# Tuning a minibinder against a DUF1330 domain-containing protein

The target is a DUF1330 domain-containing protein from Pseudomonadota: MPAYMVAEVEFIPGPALDHYRALAGAAIAAHGGTFLVRGQEKTVTEGEHRFRRVIIVAFPSLDAAERWYRSAEYAEALRASGKAMHRTLYLVDGVPP

The starting binder has 63 residues: MRRFKSLEEMLAEARRLGLSPDAFEILKAAFRNMRPEEYESLTEESFEAMVRVARRVARRRAQ

Predicted structure:
């Protein structure tokens, strides 16, 4: 069952963002994650939205996504994330292909 | 500061590092997730951080 990490985000340009992207990208790849949306601006068709950009990463399973989030390799990226962006991030299980 | 102009340049540099097969495949997958304009902005520090992650995960899998 694929699962998805969804983040709605506003980036803070600078060294912390660059550092976060490199570490997070490597950690995501290491846990089988594939980017489906890479921070593109969303088109708001209904509702109020806090953040302009969206990241969506597919993982092989919810367990894989949860392991990625709690991994030591992602923890270093997490320590940089507060200076790199403002975001809401969640994991959601998908439907069978 | 290292600037890459292509995925192939990044892969060529990664090949020179003597990585284990698992570490190389992780790093390759990470590079393939990058947009081309991100190659040009990748610093030596960030490249080395990506390598460090790939090596760490590969070593853990080998245990």

The site is mostly helical. Target Ala22, Leu23, Gly25, Ala26, Ala27, Ala29 and Ala30 form a low, nonpolar surface, with His19 at one end. Target Ala72, Glu73 and Glu76 lie on another helix, while Gly33 leads into a strand region carrying Phe35 and Arg38. The binder meets this site mainly through helices 2 and 4.

All structures and changes in binding described here come from computation, not measurement. Each trial mutates the incumbent, the best design so far, and mutation names always refer to the binder.

## Trial 1: V57T

Binder Val57, in helix 4, rests against target Ala30 and Glu73. The likely effect of V57T is weaker predicted binding.

The mutant cannot be placed reliably on the target. Threonine is close to valine in size, so the cost may come from putting a hydroxyl where a methyl group was tucked away.

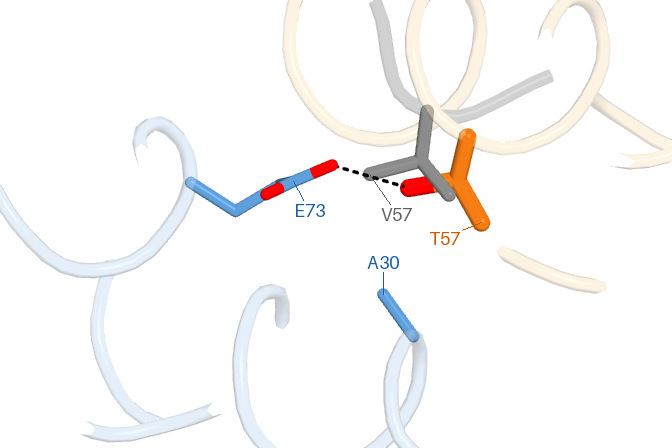
V57T beside target Ala30 and Glu73, with the old side chain gray, the new one orange and target residues blue. Dashes in these pictures mark polar contacts in a single prediction; the text counts only contacts that most of the models share.

## Trial 2: A30L

Binder Ala30, in helix 2, sits against target Ala26. Honestly, the A30L mutant looks like a step backward in the prediction.

No dependable complex emerges. Two facing alanines let helices approach closely, and leucine probably needs more room than this gap offers.

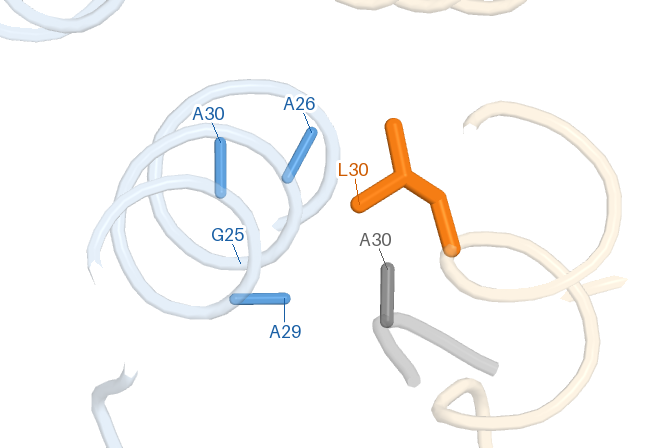
A30L beside target Gly25, Ala26, Ala29 and Ala30.

## Trial 3: A30Q+N33V+R60S

In binder helix 2, Ala30 touches target Ala26, while Asn33 lies against target Phe35 and has a backbone hydrogen bond to target Arg38. Binder Arg60, in helix 4, forms a salt bridge with target Glu73. If A30Q+N33V+R60S is introduced, binding is expected to weaken greatly.

The binding arrangement is uncertain. Crowding at position 30, loss of the amide at 33 and loss of the charge at 60 could all contribute.

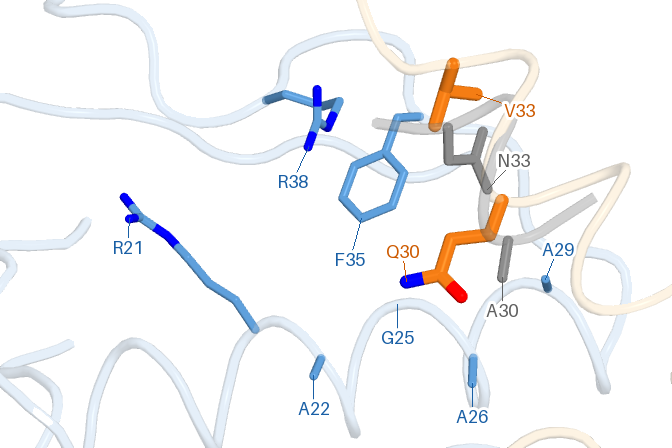
A30Q and N33V with target residues including Ala26, Phe35 and Arg38.

## Trial 4: V57A

Binder Val57, which contacts target Ala30 and Glu73, is shortened to alanine. With V57A, predicted affinity rises, and this design becomes the incumbent.

Ala57 nestles against target Glu73 and makes a backbone hydrogen bond to it. Elsewhere, binder Ser46 gains a hydrogen bond to target His19, and binder Arg56 reaches target Ala72 and Glu73. The smaller side chain apparently lets helix 4 settle along its length, which the valine-sized threonine would not allow.

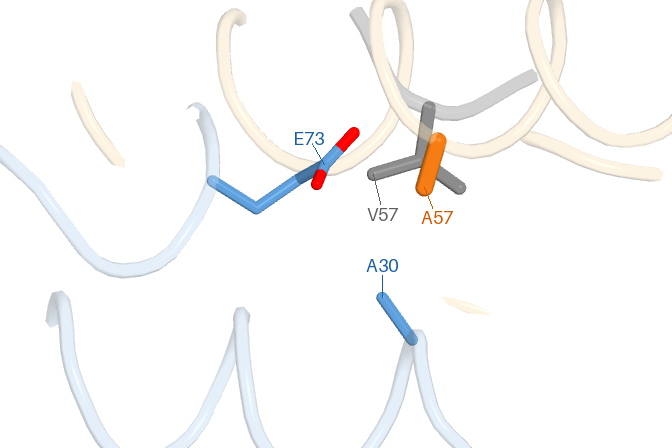
V57A beside target Ala30 and Glu73.

## Trial 5: A30L+L42E+R60K

Binder Ala30 faces target Ala26, loop residue Leu42 grazes target Ala22, and binder Arg60 pairs with target Glu73. Following A30L+L42E+R60K, modelled binding is sharply reduced.

There is no trustworthy structure to inspect. A30L is unfavorable alone in the starting design and so is a suspect, but the new acid at 42 and the shorter cation at 60 may add to the cost.

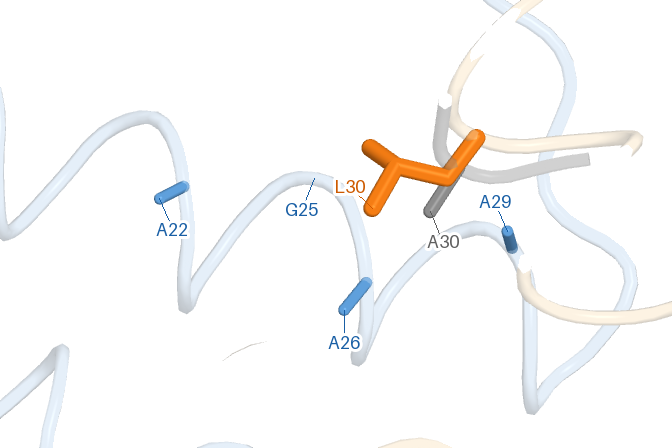
A30L beside target Ala22, Gly25, Ala26 and Ala29.

## Trial 6: I26L+E45V+R61W

Binder Ile26, in helix 2, leans on target Ala30. In binder helix 4, Glu45 brushes target His19, and Arg61 hydrogen-bonds to the backbone of target Ala30. As long as I26L+E45V+R61W is included, the binder is predicted to underperform the incumbent.

Leu26 only skims target Ala29 and Ala30, Val45 stays marginal, and Trp61 has a faint contact in place of the hydrogen bond. A looser hold around target Ala30 is a plausible cause, though no mutation is isolated.

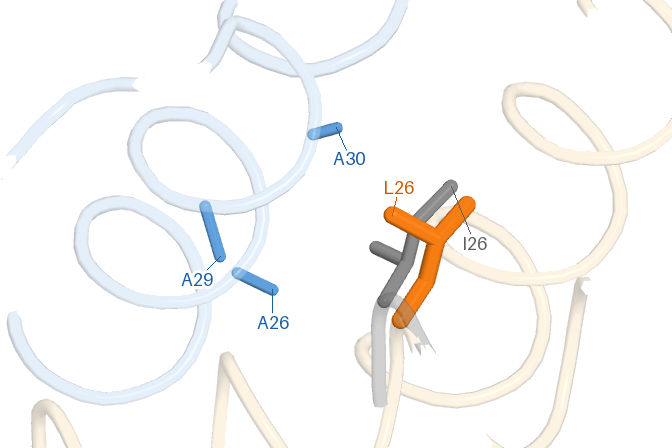
I26L beside target Ala26, Ala29 and Ala30.

## Trial 7: M34F+E45G+A57Q

Binder Met34, in a loop, lightly touches target Arg38, as binder Glu45 does target His19. Binder Ala57 fits against target Glu73. The likely effect of M34F+E45G+A57Q is that computed binding gets much weaker.

The prediction settles on no clear complex. Glutamine may undo the close approach that alanine permits, while glycine could destabilize helix 4 and phenylalanine could crowd the loop.

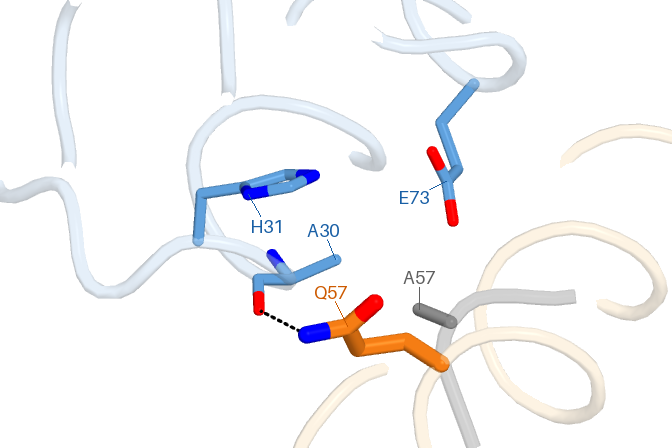
A57Q beside target Ala30, His31 and Glu73.

## Trial 8: R52A

Binder Arg52, in helix 4, forms a salt bridge with target Glu76. The R52A mutant looks like a wash in predicted binding, and the incumbent stays.

Ala52 makes no lasting target contact, so the bridge seems dispensable. Exposed ion pairs often contribute little, because water solvates the separated charges well.

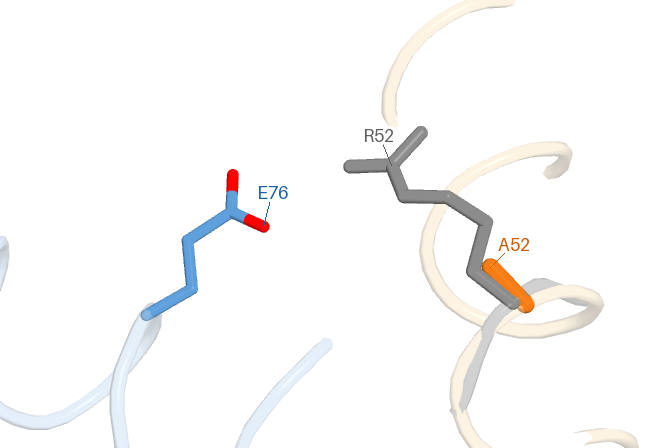
R52A beside target Glu76.

## Trial 9: E45P

Binder Glu45 has only a glancing contact with target His19. If E45P is introduced, binding is expected to stay about the same, and the mutation is not kept.

Pro45 touches the histidine just as lightly. Proline usually disrupts helices, but this position is early in helix 4, where its lack of a backbone NH probably matters less.

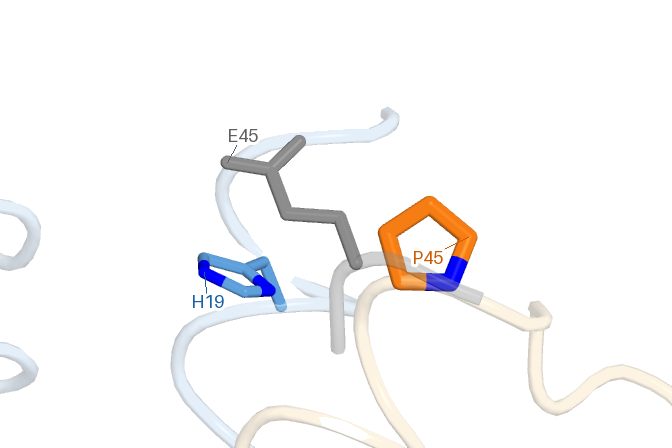
E45P beside target His19.

## Trial 10: N33Q

Binder Asn33 contacts target Phe35 and has a backbone hydrogen bond to target Arg38. With N33Q, predicted affinity rises substantially, and the incumbent now carries V57A+N33Q.

Gln33 keeps both interactions and adds hydrogen bonds to the backbone of target Gly33 and Phe35. One extra methylene seems to bring the amide within reach of these main-chain groups, which make good partners because the fold holds them in place.

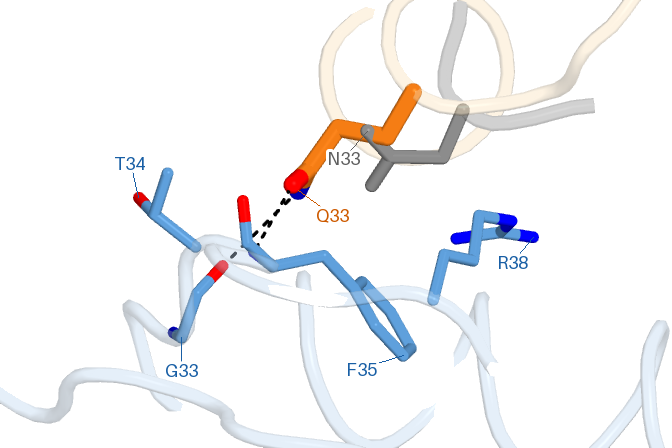
N33Q beside target Gly33, Thr34, Phe35 and Arg38.

## Trial 11: S46D

Binder Ser46, in helix 4, hydrogen-bonds to target His19. Following S46D, modelled binding is essentially unaltered, so serine remains.

Asp46 preserves the bond and fits against target His19 and Ala22, while binder Glu45 loses its contact with that histidine. The gains and the loss may cancel.

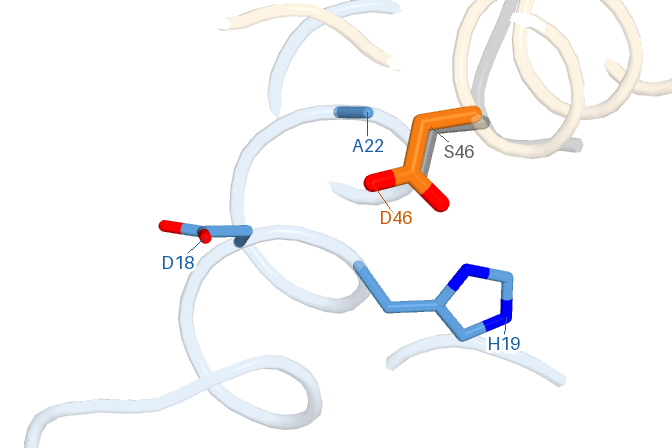
S46D beside target Asp18, His19 and Ala22.

## Trial 12: P21R

Binder Pro21, in helix 2, has no persistent contact with the target. With P21R included, the binder is predicted to track the incumbent closely.

Arg21 finds no partner either, presumably because it lies too far from the interface. Proline is retained.

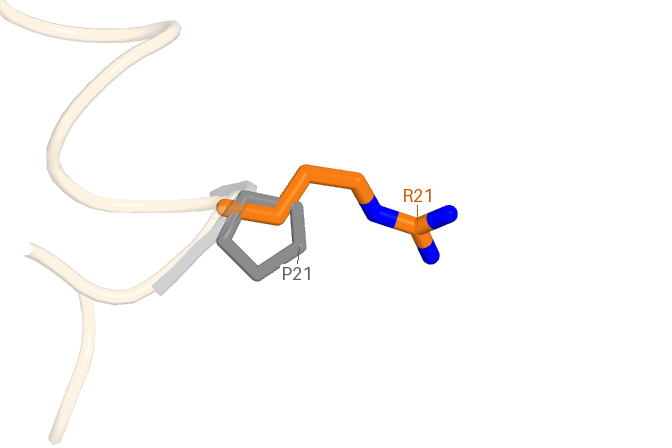
P21R, with no target residue close enough to be drawn.

## Trial 13: A29T

Binder Ala29, in helix 2, just reaches target Ala29. The likely effect of A29T is that predicted binding gets neither stronger nor weaker.

Thr29 makes fuller contact with that alanine, but the added contact brings no evident benefit, and the mutation is not carried forward.

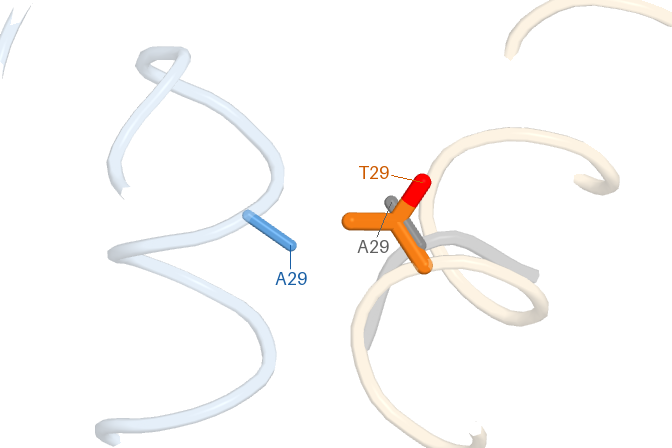
A29T beside target Ala29.

## Trial 14: Q33M

Binder Gln33 hydrogen-bonds to the backbone of target Gly33 and Phe35, lies against Phe35 and has a backbone bond to target Arg38. Honestly, Q33M looks like a step backward for predicted binding, so glutamine stays.

Met33 touches target Gly25, Ala29 and Phe35 and keeps the Arg38 bond, but the amide's hydrogen bonds disappear. Binder Val53 also loses contact with target Ala27. Taken with the asparagine result, this suggests that position 33 needs both reach and hydrogen-bonding ability.

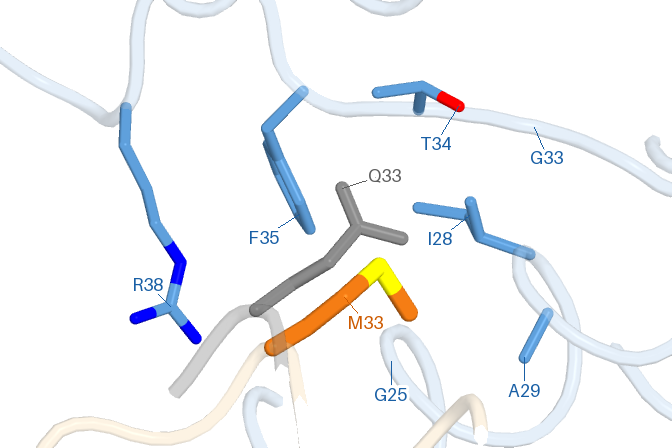
Q33M with target residues including Gly25, Ala29, Gly33, Phe35 and Arg38.

## Trial 15: I26L+A30S+R52F

Binder Ile26 rests on target Ala30, binder Ala30 now skims target Gly25, Ala26 and Ala29, and binder Arg52 pairs with target Glu76. If I26L+A30S+R52F is introduced, binding is expected to weaken severely.

The mutant has no convincing placement. Given R52A, the lost salt bridge is an unlikely explanation by itself. Altered branching at 26, a hydroxyl facing nonpolar surface at 30 or aromatic bulk at 52 could be responsible.

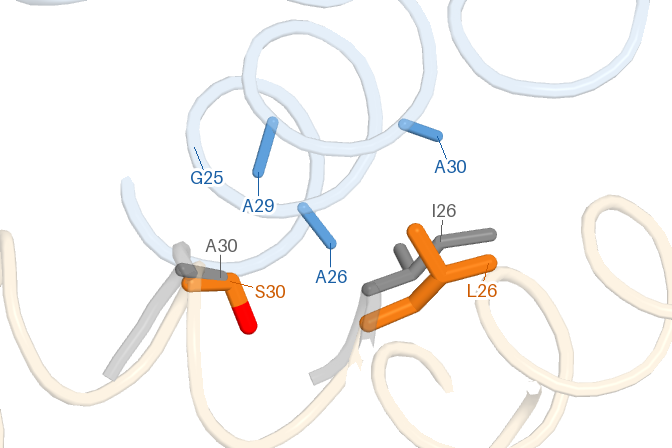
I26L and A30S beside target Gly25, Ala26, Ala29 and Ala30.

## Trial 16: A49G+V53I+R56L

Along binder helix 4, Ala49 contacts target Leu23, Val53 contacts target Ala26, Ala27 and Glu73, and Arg56 contacts target Ala72 and Glu73. With A49G+V53I+R56L, computed affinity rises, and all three mutations join the incumbent.

Gly49 largely withdraws from target Leu23, while Ile53 reaches it and keeps valine's partners. Leu56 covers the same residues as arginine did, without the charge. The set may improve the nonpolar fit, but the credit cannot be divided.

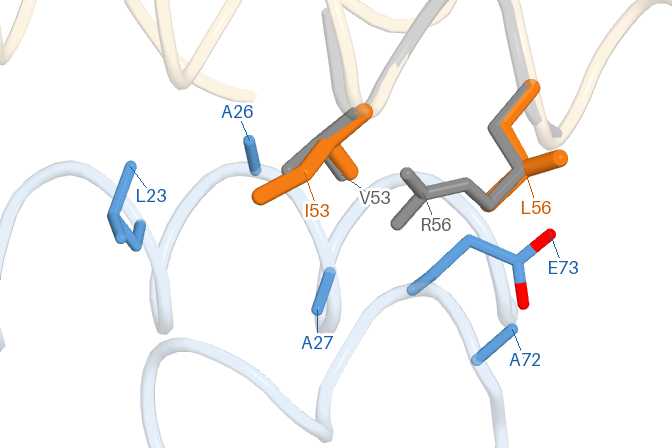
V53I and R56L beside target Leu23, Ala26, Ala27, Ala72 and Glu73.

## Trial 17: E38L+S46A+I53A

Binder Glu38, in helix 3, forms a salt bridge with target Arg38, binder Ser46 bonds to target His19, and binder Ile53 spans target Leu23, Ala26, Ala27 and Glu73. Following E38L+S46A+I53A, predicted binding is greatly reduced.

Leu38 lies against target Arg21 with the bridge gone, and Ala46 merely brushes target His19, Ala22 and Leu23. Ala53 retains only target Glu73, against which binder Ala57 no longer packs. The hollowed nonpolar center and the lost polar links may both contribute.

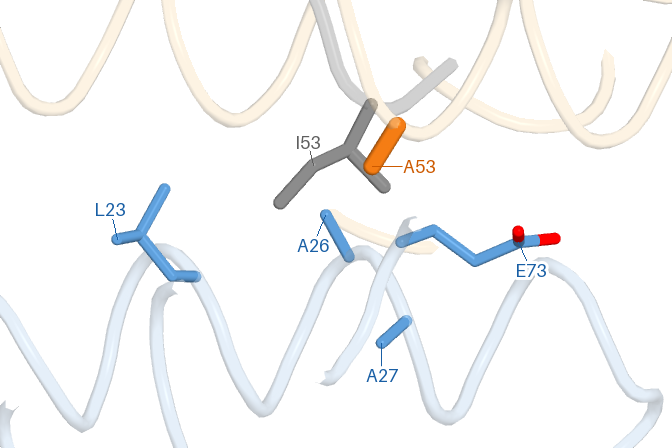
I53A beside target Leu23, Ala26, Ala27 and Glu73.

## Trial 18: G18R

Binder Gly18 sits in a loop without any regular target contact. With G18R included, the binder is expected to match the incumbent closely, and glycine is kept.

Arg18 also fails to engage the target, which probably explains the indifference.

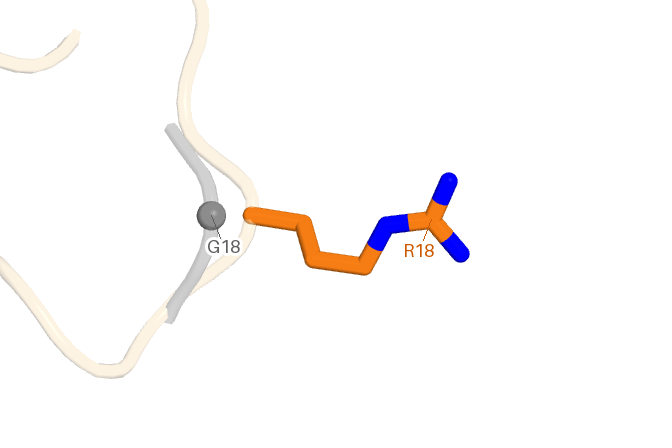
G18R, with no target residue near enough to be shown.

## What this target wants from a binder

The best design carries N33Q+A49G+V53I+R56L+V57A: MRRFKSLEEMLAEARRLGLSPDAFEILKAAFRQMRPEEYESLTEESFEGMVRIARLAARRRAQ

It is predicted to bind far better than the starting design, and its interface is modelled with confidence.

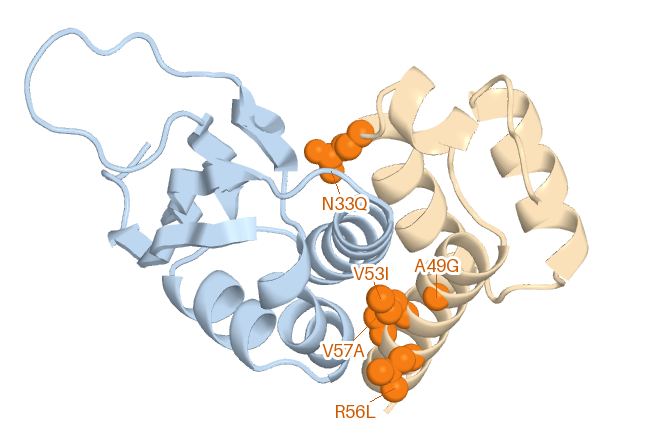
The whole final complex, with the target pale blue, the binder pale orange and side chains that differ from the start as orange spheres.

The predictions favor a binder that lies close to the target's alanine-rich helix. That means alanine at binder positions 30 and 57, with larger aliphatic residues where there is room: Ile26, and Ile53 together with Gly49 and Leu56. At binder position 33 they favor glutamine, whose amide reaches the backbone of target Gly33 and Phe35.

The favored design also keeps polar links from binder Glu38, Ser46, Arg60 and Arg61 to target Arg38, His19, Glu73 and Ala30, respectively. These are removed only in combinations, so their individual worth is uncertain. Aspartate serves about as well as serine at 46, and the single mutations at binder positions 18, 21, 29, 45 and 52 make little predicted difference.

The predictions argue against leucine at binder position 30, valine or threonine at 57, and a shorter or nonpolar side chain at 33. On the weaker evidence of combined mutations, they also discourage polar residues at 30, glutamine at 57, leucine at 26 and alanine at 53.